An aspartate on a strand of the minor tail protein, the target here, sits between an arginine and a lysine of the starting antibody Fv and pairs with both. Elsewhere, the site mixes hydrophobic and polar side chains across strands and loops.

Target sequence: MSAYPYEVHETEAHGTEVVLDAIVTTPGGEVVAGMATRGLGSWTFTLFDGHGGDASGFALDTADARNLLQFHAALLSRTLTAEAVAS

Starting design: VH: QVQLVQSGAEVKKPGASVKVSCKASGYTARISFMHWVRQAPGQGLEWMGRIMLAEGGAKYAPRLQDRVTMTRDTSTSTVYMELSSLRSEDTAVYYCAREDLGGDSDNLFSMYWGQGTTVTVSS VL: DVVMTQSPLSLPVTLGQPASISCKSSQSENALLILFNLNWFQQRPGQSPRRLIYKLSNRASGVPDRFSGSGSGTDFTLKISRVEAEDVGVYYCMQMAESPYTFGQGTRLEIK

In silico complex, binder last:
Amino acid sequence: MSAYPYEVHETEAHGTEVVLDAIVTTPGGEVVAGMATRGLGSWTFTLFDGHGGDASGFALDTADARNLLQFHAALLSRTLTAEAVAS
Amino acid sequence: QVQLVQSGAEVKKPGASVKVSCKASGYTARISFMHWVRQAPGQGLEWMGRIMLAEGGAKYAPRLQDRVTMTRDTSTSTVYMELSSLRSEDTAVYYCAREDLGGDSDNLFSMYWGQGTTVTVSS
Amino acid sequence: DVVMTQSPLSLPVTLGQPASISCKSSQSENALLILFNLNWFQQRPGQSPRRLIYKLSNRASGVPDRFSGSGSGTDFTLKISRVEAEDVGVYYCMQMAESPYTFGQGTRLEIK
Repeated sequence: MSAYPYEVHETEAHGTEVVLDAIVTTPGGEVVAGMATRGLGSWTFTLFDGHGGDASGFALDTADARNLLQFHAALLSRTLTAEAVAS
Repeated sequence: QVQLVQSGAEVKKPGASVKVSCKASGYTARISFMHWVRQAPGQGLEWMGRIMLAEGGAKYAPRLQDRVTMTRDTSTSTVYMELSSLRSEDTAVYYCAREDLGGDSDNLFSMYWGQGTTVTVSS
Repeated sequence: DVVMTQSPLSLPVTLGQPASISCKSSQSENALLILFNLNWFQQRPGQSPRRLIYKLSNRASGVPDRFSGSGSGTDFTLKISRVEAEDVGVYYCMQMAESPYTFGQGTRLEIK
């Protein structure tokens, strides 16, 4: 079985501020995998484990932030898919 | 325009539970959190936790996590905060606050507050 | 928990004059994340809170440009360039980086 689909979206807000968000789509609904924002010349990100846990950090630039979110979304997609199969 | 309407005032005895509702209209952002913040009489603000509206995952202040539960009902656009084992120190105004962070929203980084729900715990 | 400490706690100001409110965070391994996730709220008498500033220095929609936020390290400042009568209320800083998210004790701004 293929892992649940995921995607990273980019939205501009309030002038130069940029938001990236990463979503995994499951039969039970969308699961937020993470988000990243650019403010004050730096990217900050938050990653979610799908069960209420999170972790945050800094990214180097837009590409780094997108890659972090895409990598984590792929991992979360596989984790959630495996959990669904095991149940 | 996003509006949050909370359920009415509650008077409870110690040991009981309370469940406060917060109904939203104008739900548009892909990533939105509903925070709960309380304010005891004459005191400052205390963050209690937040729930992600899209998937229902919640994070609670550790001091309250044994007694607080946050849930949402997407069909009615309503979030609930339940606080159990009430004590007199839980007497406060309880606010819901929606934070719109990501997705296709014209109001990204907007924060909207409910009108507050007074909960009085008296022995 | 990260403790947010505001000063002054009471701030009488003459109409039209500037006001400045200080907020300091306690030590944390996440001091930089706190800096980038520092918020300011206003609570007018009898009203719900309202976010004025998010992510250190960004004004929320509809907030007049006489409000500005800044900071470095663990020290944060909210400035009002010209206080108006409608600015009466209590102002709170809040860090939203490290659980539990925490508010300062509040600064009551009054017109003298």

HC and LC mark the binder's heavy and light chains, each numbered sequentially. Every structure and binding effect described here is a computational prediction, not a measurement. Each trial mutates the best design so far, called the template.

What happens with HC Arg50→Ser, which replaces the arginine paired with that aspartate, target Asp54? The variant scores far below the template and cannot be placed reliably on the target. Serine is short and neutral, so the lost salt bridge is the likely cause.

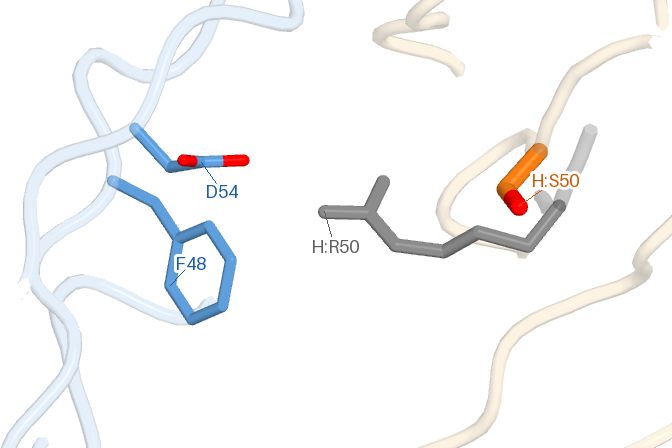
HC Arg50→Ser, with the old side chain in gray, the new one in orange, and target Phe48 and Asp54 in blue. Dashes in these pictures mark polar contacts in a single prediction; the text goes by what most predictions agree on, which may be fewer bonds.

HC Ile31 rests against target Asp21 and Val32, so how does HC Ile31→His fare? It comes out far behind in the prediction, with no dependable binding mode. A polar ring probably fits poorly where a branched hydrocarbon meets the valine.

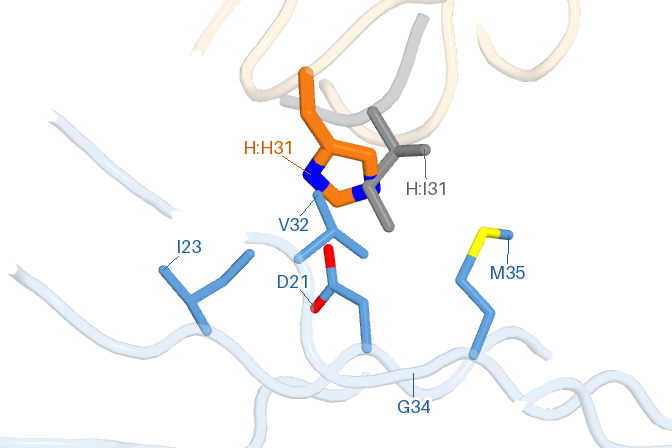
HC Ile31→His among target Asp21, Ile23, Val32 and Met35.

What does LC Lys55→Phe do to a position that leans on target Thr37? It is predicted to impair binding, and the arrangement of the complex becomes uncertain. A flexible chain with a polar tip may suit the threonine better than a rigid ring does.

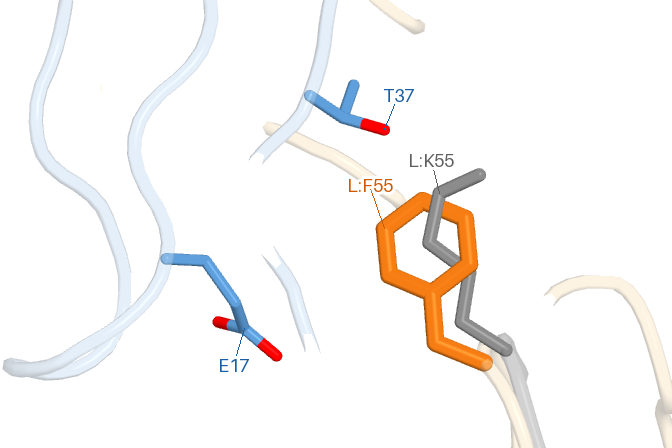
LC Lys55→Phe near target Glu17 and Thr37.

How does HC Met52→Leu play out where the methionine lies against target Val32 and Phe48? It scores far below the template, and its contacts cannot be trusted. Both residues are hydrophobic, which suggests that methionine's slender, unbranched shape is what fits.

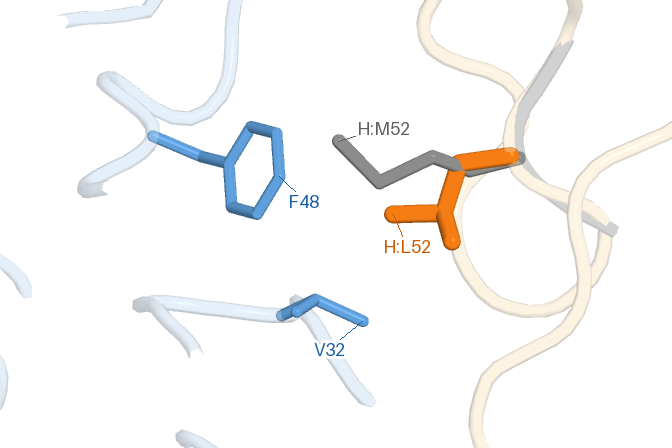
HC Met52→Leu, laid onto the template's pose, with target Val32 and Phe48.

LC Ser57 only grazes target Leu40, so what follows from LC Ser57→Asp? Predicted binding is greatly impaired, and no clear placement emerges. The serine's faint contact does little to explain this, though a carboxylate held close to the backbone may be awkward beside leucine.

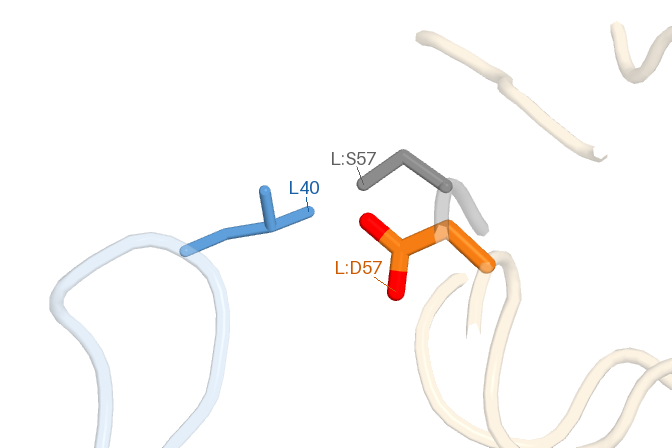
LC Ser57→Asp beside target Leu40.

What about LC Asn58→Leu, at a residue that just reaches target Glu17? It comes out ahead in the prediction and becomes the template. The leucine settles against Glu17, plausibly along the hydrocarbon part of that side chain. Elsewhere, HC Leu108 meets target Val19, and hydrogen bonds form from HC Arg50 to the backbone of target Gly52 and from LC Lys55 to target Thr37, suggesting a closer overall fit.

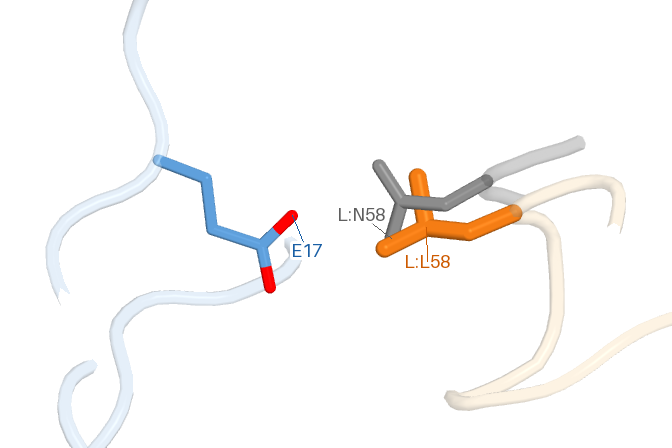
LC Asn58→Leu beside target Glu17.

In this template, HC Arg30 touches target His9 and forms a salt bridge with Asp21. HC Phe109 covers target Glu17, Val19 and Thr37, and LC Phe36 meets target Leu40, Ser42, Thr44 and Phe58. What comes of HC Arg30→His/HC Phe109→Leu/LC Phe36→Thr? The combination scores far below the template and yields no credible complex. Losing the charge or either aromatic ring could be responsible, and this trial cannot separate them.

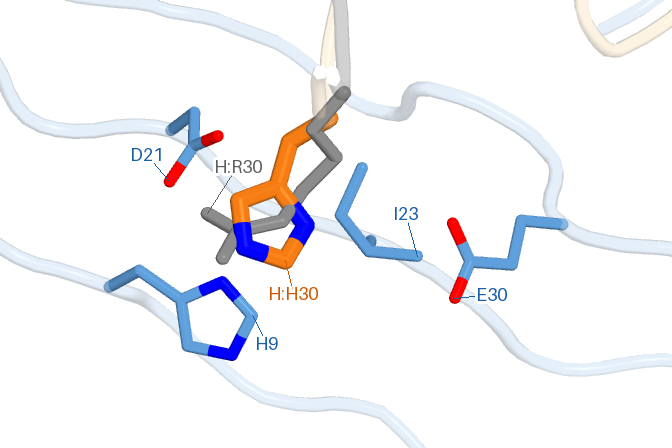
HC Arg30→His with target His9, Asp21, Ile23 and Glu30.

Where HC Ala58 brushes target His51 and Gly52, what is the effect of HC Ala58→Tyr? It falls far behind in the prediction, leaving the binder's position unresolved. There may be too little room for a ring beside this target loop.

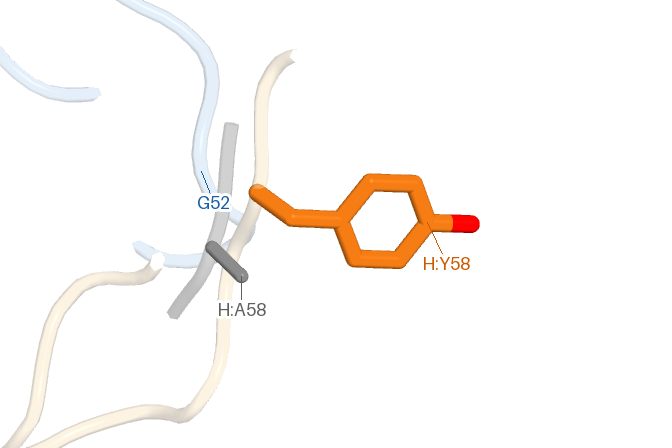
HC Ala58→Tyr near target Gly52.

How does LC Ser57→Asn do, given the serine's slight contact with target Leu40? It scores below the template. Asparagine skims Leu40 just as serine does, so the contacts leave the loss unexplained.

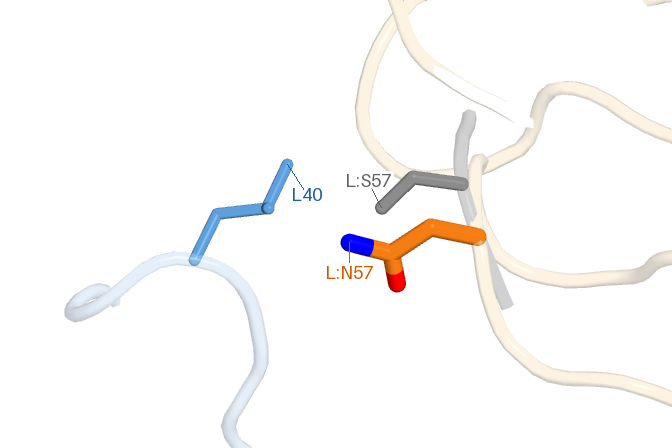
LC Ser57→Asn beside target Leu40.

HC Ala54 lies at the fringe of target Glu30 and Val32, so what does HC Ala54→Tyr bring? It is predicted to impair binding severely, and the modelled complex is unreliable. Tyrosine may crowd the target strand, since a light contact need not mean spare room.

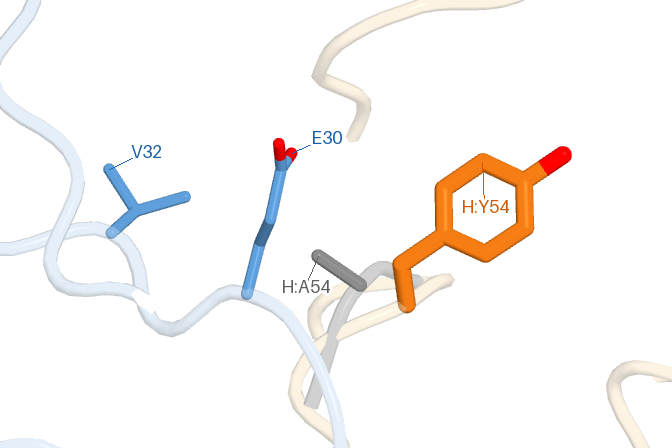
HC Ala54→Tyr, laid onto the template's pose, with target Glu30 and Val32.

What does LC Ser57→Glu make of the serine's marginal contact with target Leu40? It scores about level with the template, which keeps its serine. Glutamate does lie against Leu40, and its extra length may hold the polar end farther out than aspartate or asparagine can. Negative charge alone therefore seems not to explain the aspartate result.

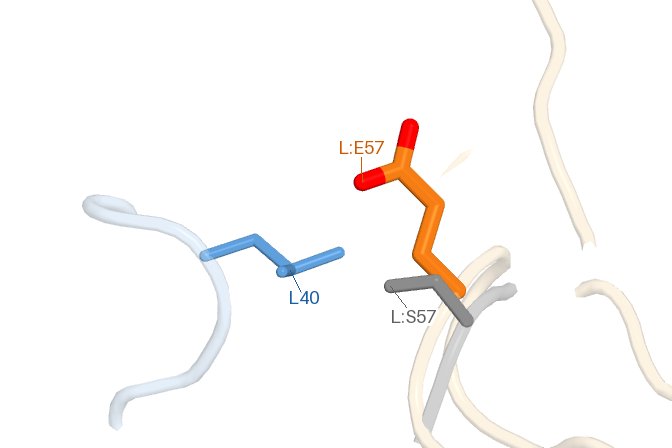
LC Ser57→Glu beside target Leu40.

LC Leu33 sits against target Ser56, Gly57 and Phe58, so how does its isomer compare in LC Leu33→Ile? It comes out behind in the prediction. Isoleucine keeps Ser56 and Phe58 but loses Gly57, probably because branching nearer the backbone changes its fit along the strand.

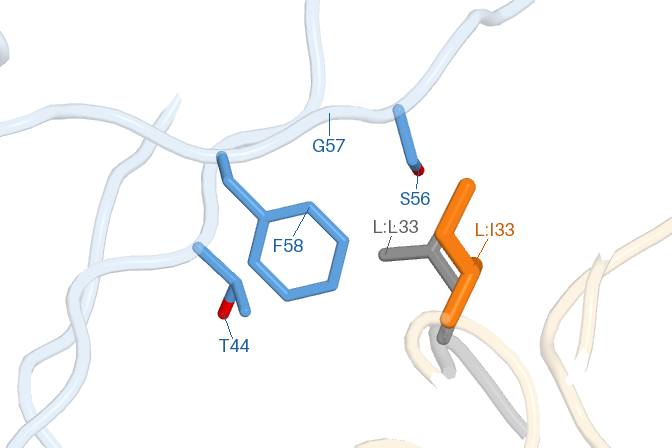
LC Leu33→Ile with target Thr44, Ser56, Gly57 and Phe58.

What happens when HC Gly103→Glu adds a side chain where glycine lightly meets target Thr11 and Asp21? The variant scores far below the template, without a trustworthy placement. Crowding, repulsion from Asp21 or the loss of glycine's backbone freedom could each contribute.

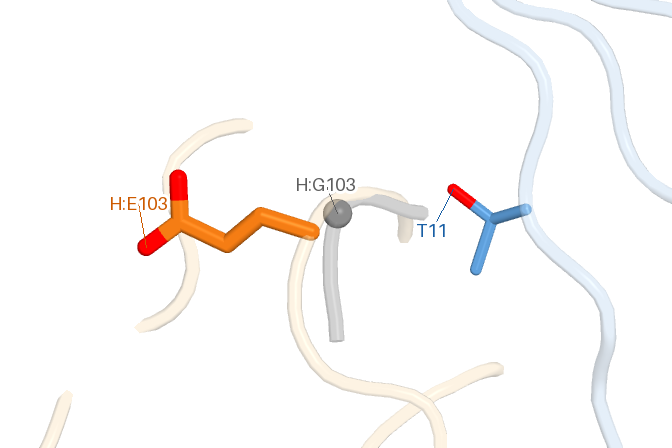
HC Gly103→Glu near target Thr11.

HC Glu55 contacts target Val31, HC Gly57 skims target His51 and Gly52, and HC Leu108 rests on target Ala13 and Val19. How does HC Glu55→Asp/Gly57→Ala/Leu108→Ile fare? It is predicted to improve binding, and all three mutations enter the template. HC Asp55 keeps Val31 and hydrogen-bonds to the backbone of target Val32, HC Ala57 presses on His51, and HC Ile108 adds target Thr11, although HC Arg50 loses its hydrogen bond to Gly52. Small gains in fit may add up, but no single mutation can take the credit.

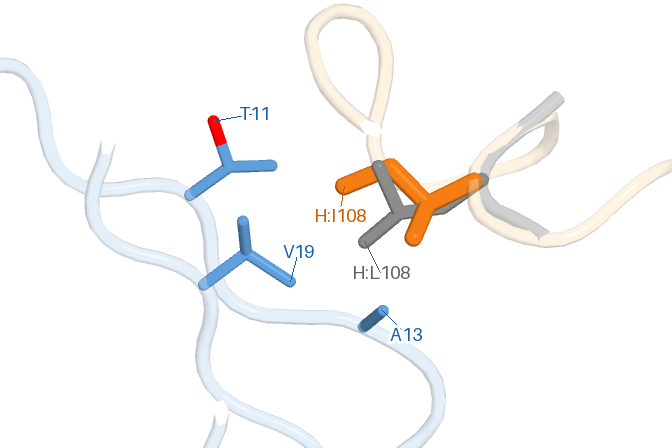
HC Leu108→Ile with target Thr11, Ala13 and Val19.

What does the polar swap LC Leu33→Asn do to leucine's seat on target Ser56, Gly57 and Phe58? It scores below the template. Asparagine only brushes Ser56 and Phe58, and its amide is likely a poorer partner for the aromatic ring.

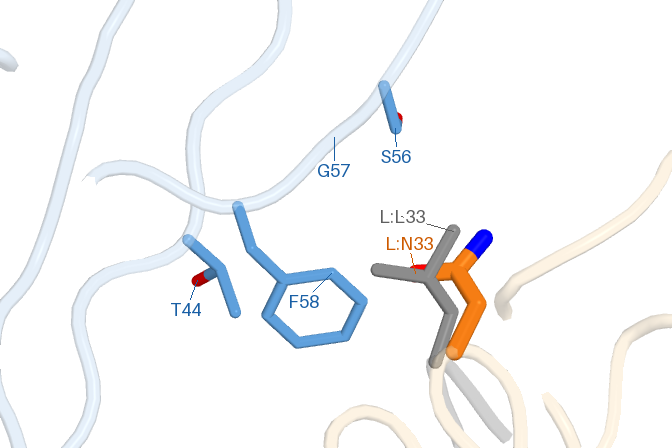
LC Leu33→Asn with target Thr44, Ser56, Gly57 and Phe58.

And what of LC Leu33→Tyr, a larger residue on that same patch? It comes out behind in the prediction. Tyrosine keeps leucine's partners, adds target Thr44 and hydrogen-bonds to the backbone of target Phe45, so the contacts do not account for the result. A side chain can touch more without fitting better.

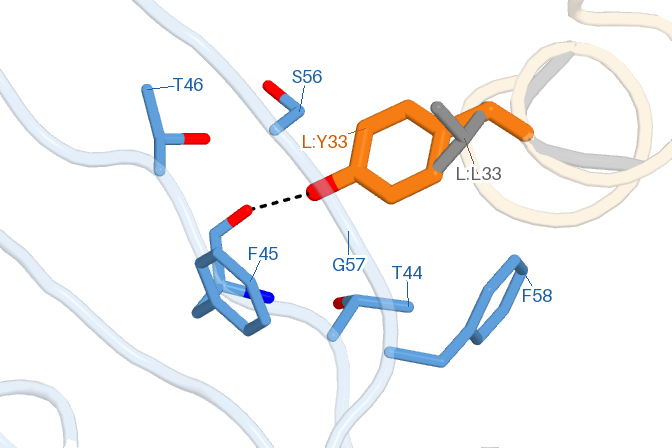
LC Leu33→Tyr with target Thr44, Phe45, Ser56, Gly57 and Phe58.

HC Leu101 leans on target Met35, so what does HC Leu101→Tyr change? It scores above the template and replaces it. Tyrosine keeps Met35 and extends to target Val19 and Thr37, probably because a broad ring can span these strand residues. HC Ile31 and HC Phe33 now also reach Met35, and HC Arg30 hydrogen-bonds to target His9, while LC Lys55 loses its packing against Thr37.

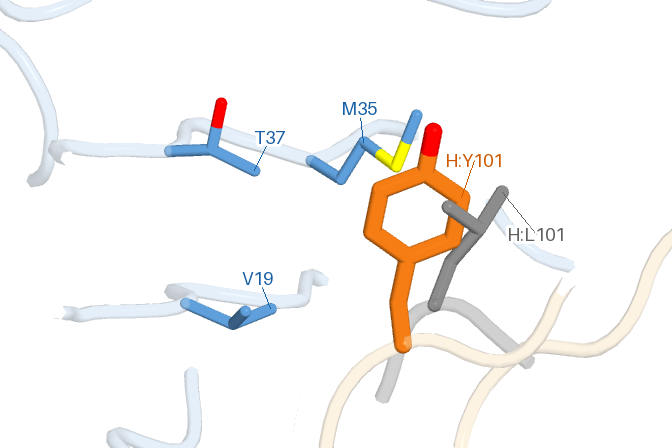
HC Leu101→Tyr with target Val19, Met35 and Thr37.

What does HC Phe109→Leu do by itself, where the ring covers target Glu17, Val19 and Thr37? It lands far behind in the prediction. Leucine finds no consistent contact, HC Tyr101 loses Val19 and Thr37, and LC Leu58 loses target Gly39, although LC Lys55 gains a hydrogen bond to target Thr44. The phenylalanine appears both to cover the target and to support the tyrosine.

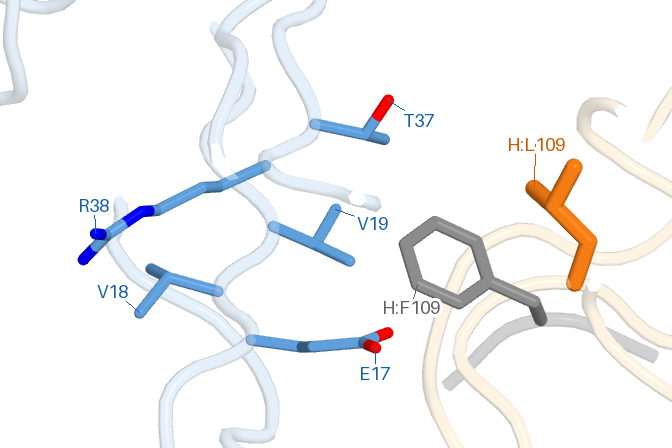
HC Phe109→Leu with target Glu17, Val19 and Thr37.

The best design overall carries HC Glu55→Asp/Gly57→Ala/Leu101→Tyr/Leu108→Ile and LC Asn58→Leu. It scores far above the starting design, and its interface is predicted with confidence.

Final design: VH: QVQLVQSGAEVKKPGASVKVSCKASGYTARISFMHWVRQAPGQGLEWMGRIMLADGAAKYAPRLQDRVTMTRDTSTSTVYMELSSLRSEDTAVYYCAREDYGGDSDNIFSMYWGQGTTVTVSS VL: DVVMTQSPLSLPVTLGQPASISCKSSQSENALLILFNLNWFQQRPGQSPRRLIYKLSLRASGVPDRFSGSGSGTDFTLKISRVEAEDVGVYYCMQMAESPYTFGQGTRLEIK

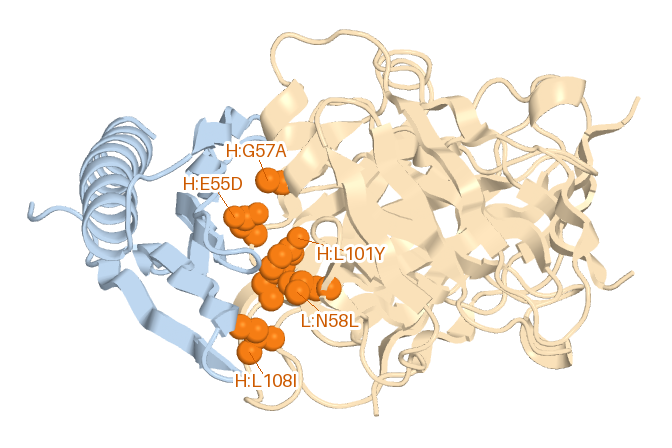
The whole final complex, with the target in pale blue, the binder in pale orange and the side chains that differ from the start as orange spheres.

The predictions favor aromatic rings at HC 101 and 109 over the target's Val19, Met35 and Thr37 patch. Around them, hydrophobic shape matters: isoleucine at HC 31 and methionine at HC 52 by target Val32, leucine at LC 33 on target Phe58, and leucine at LC 58 against target Glu17. They also favor arginine at HC 50 for target Asp54 and lysine at LC 55 for target Thr37. HC Asp55, Ala57 and Ile108 are supported only as a set.

The predictions weigh against tyrosine in place of the alanines at HC 54 and 58, glutamate in place of HC Gly103, and aspartate or asparagine at LC 57. Even conservative swaps call for care, since leucine at HC 52 and isoleucine at LC 33 both impair predicted binding.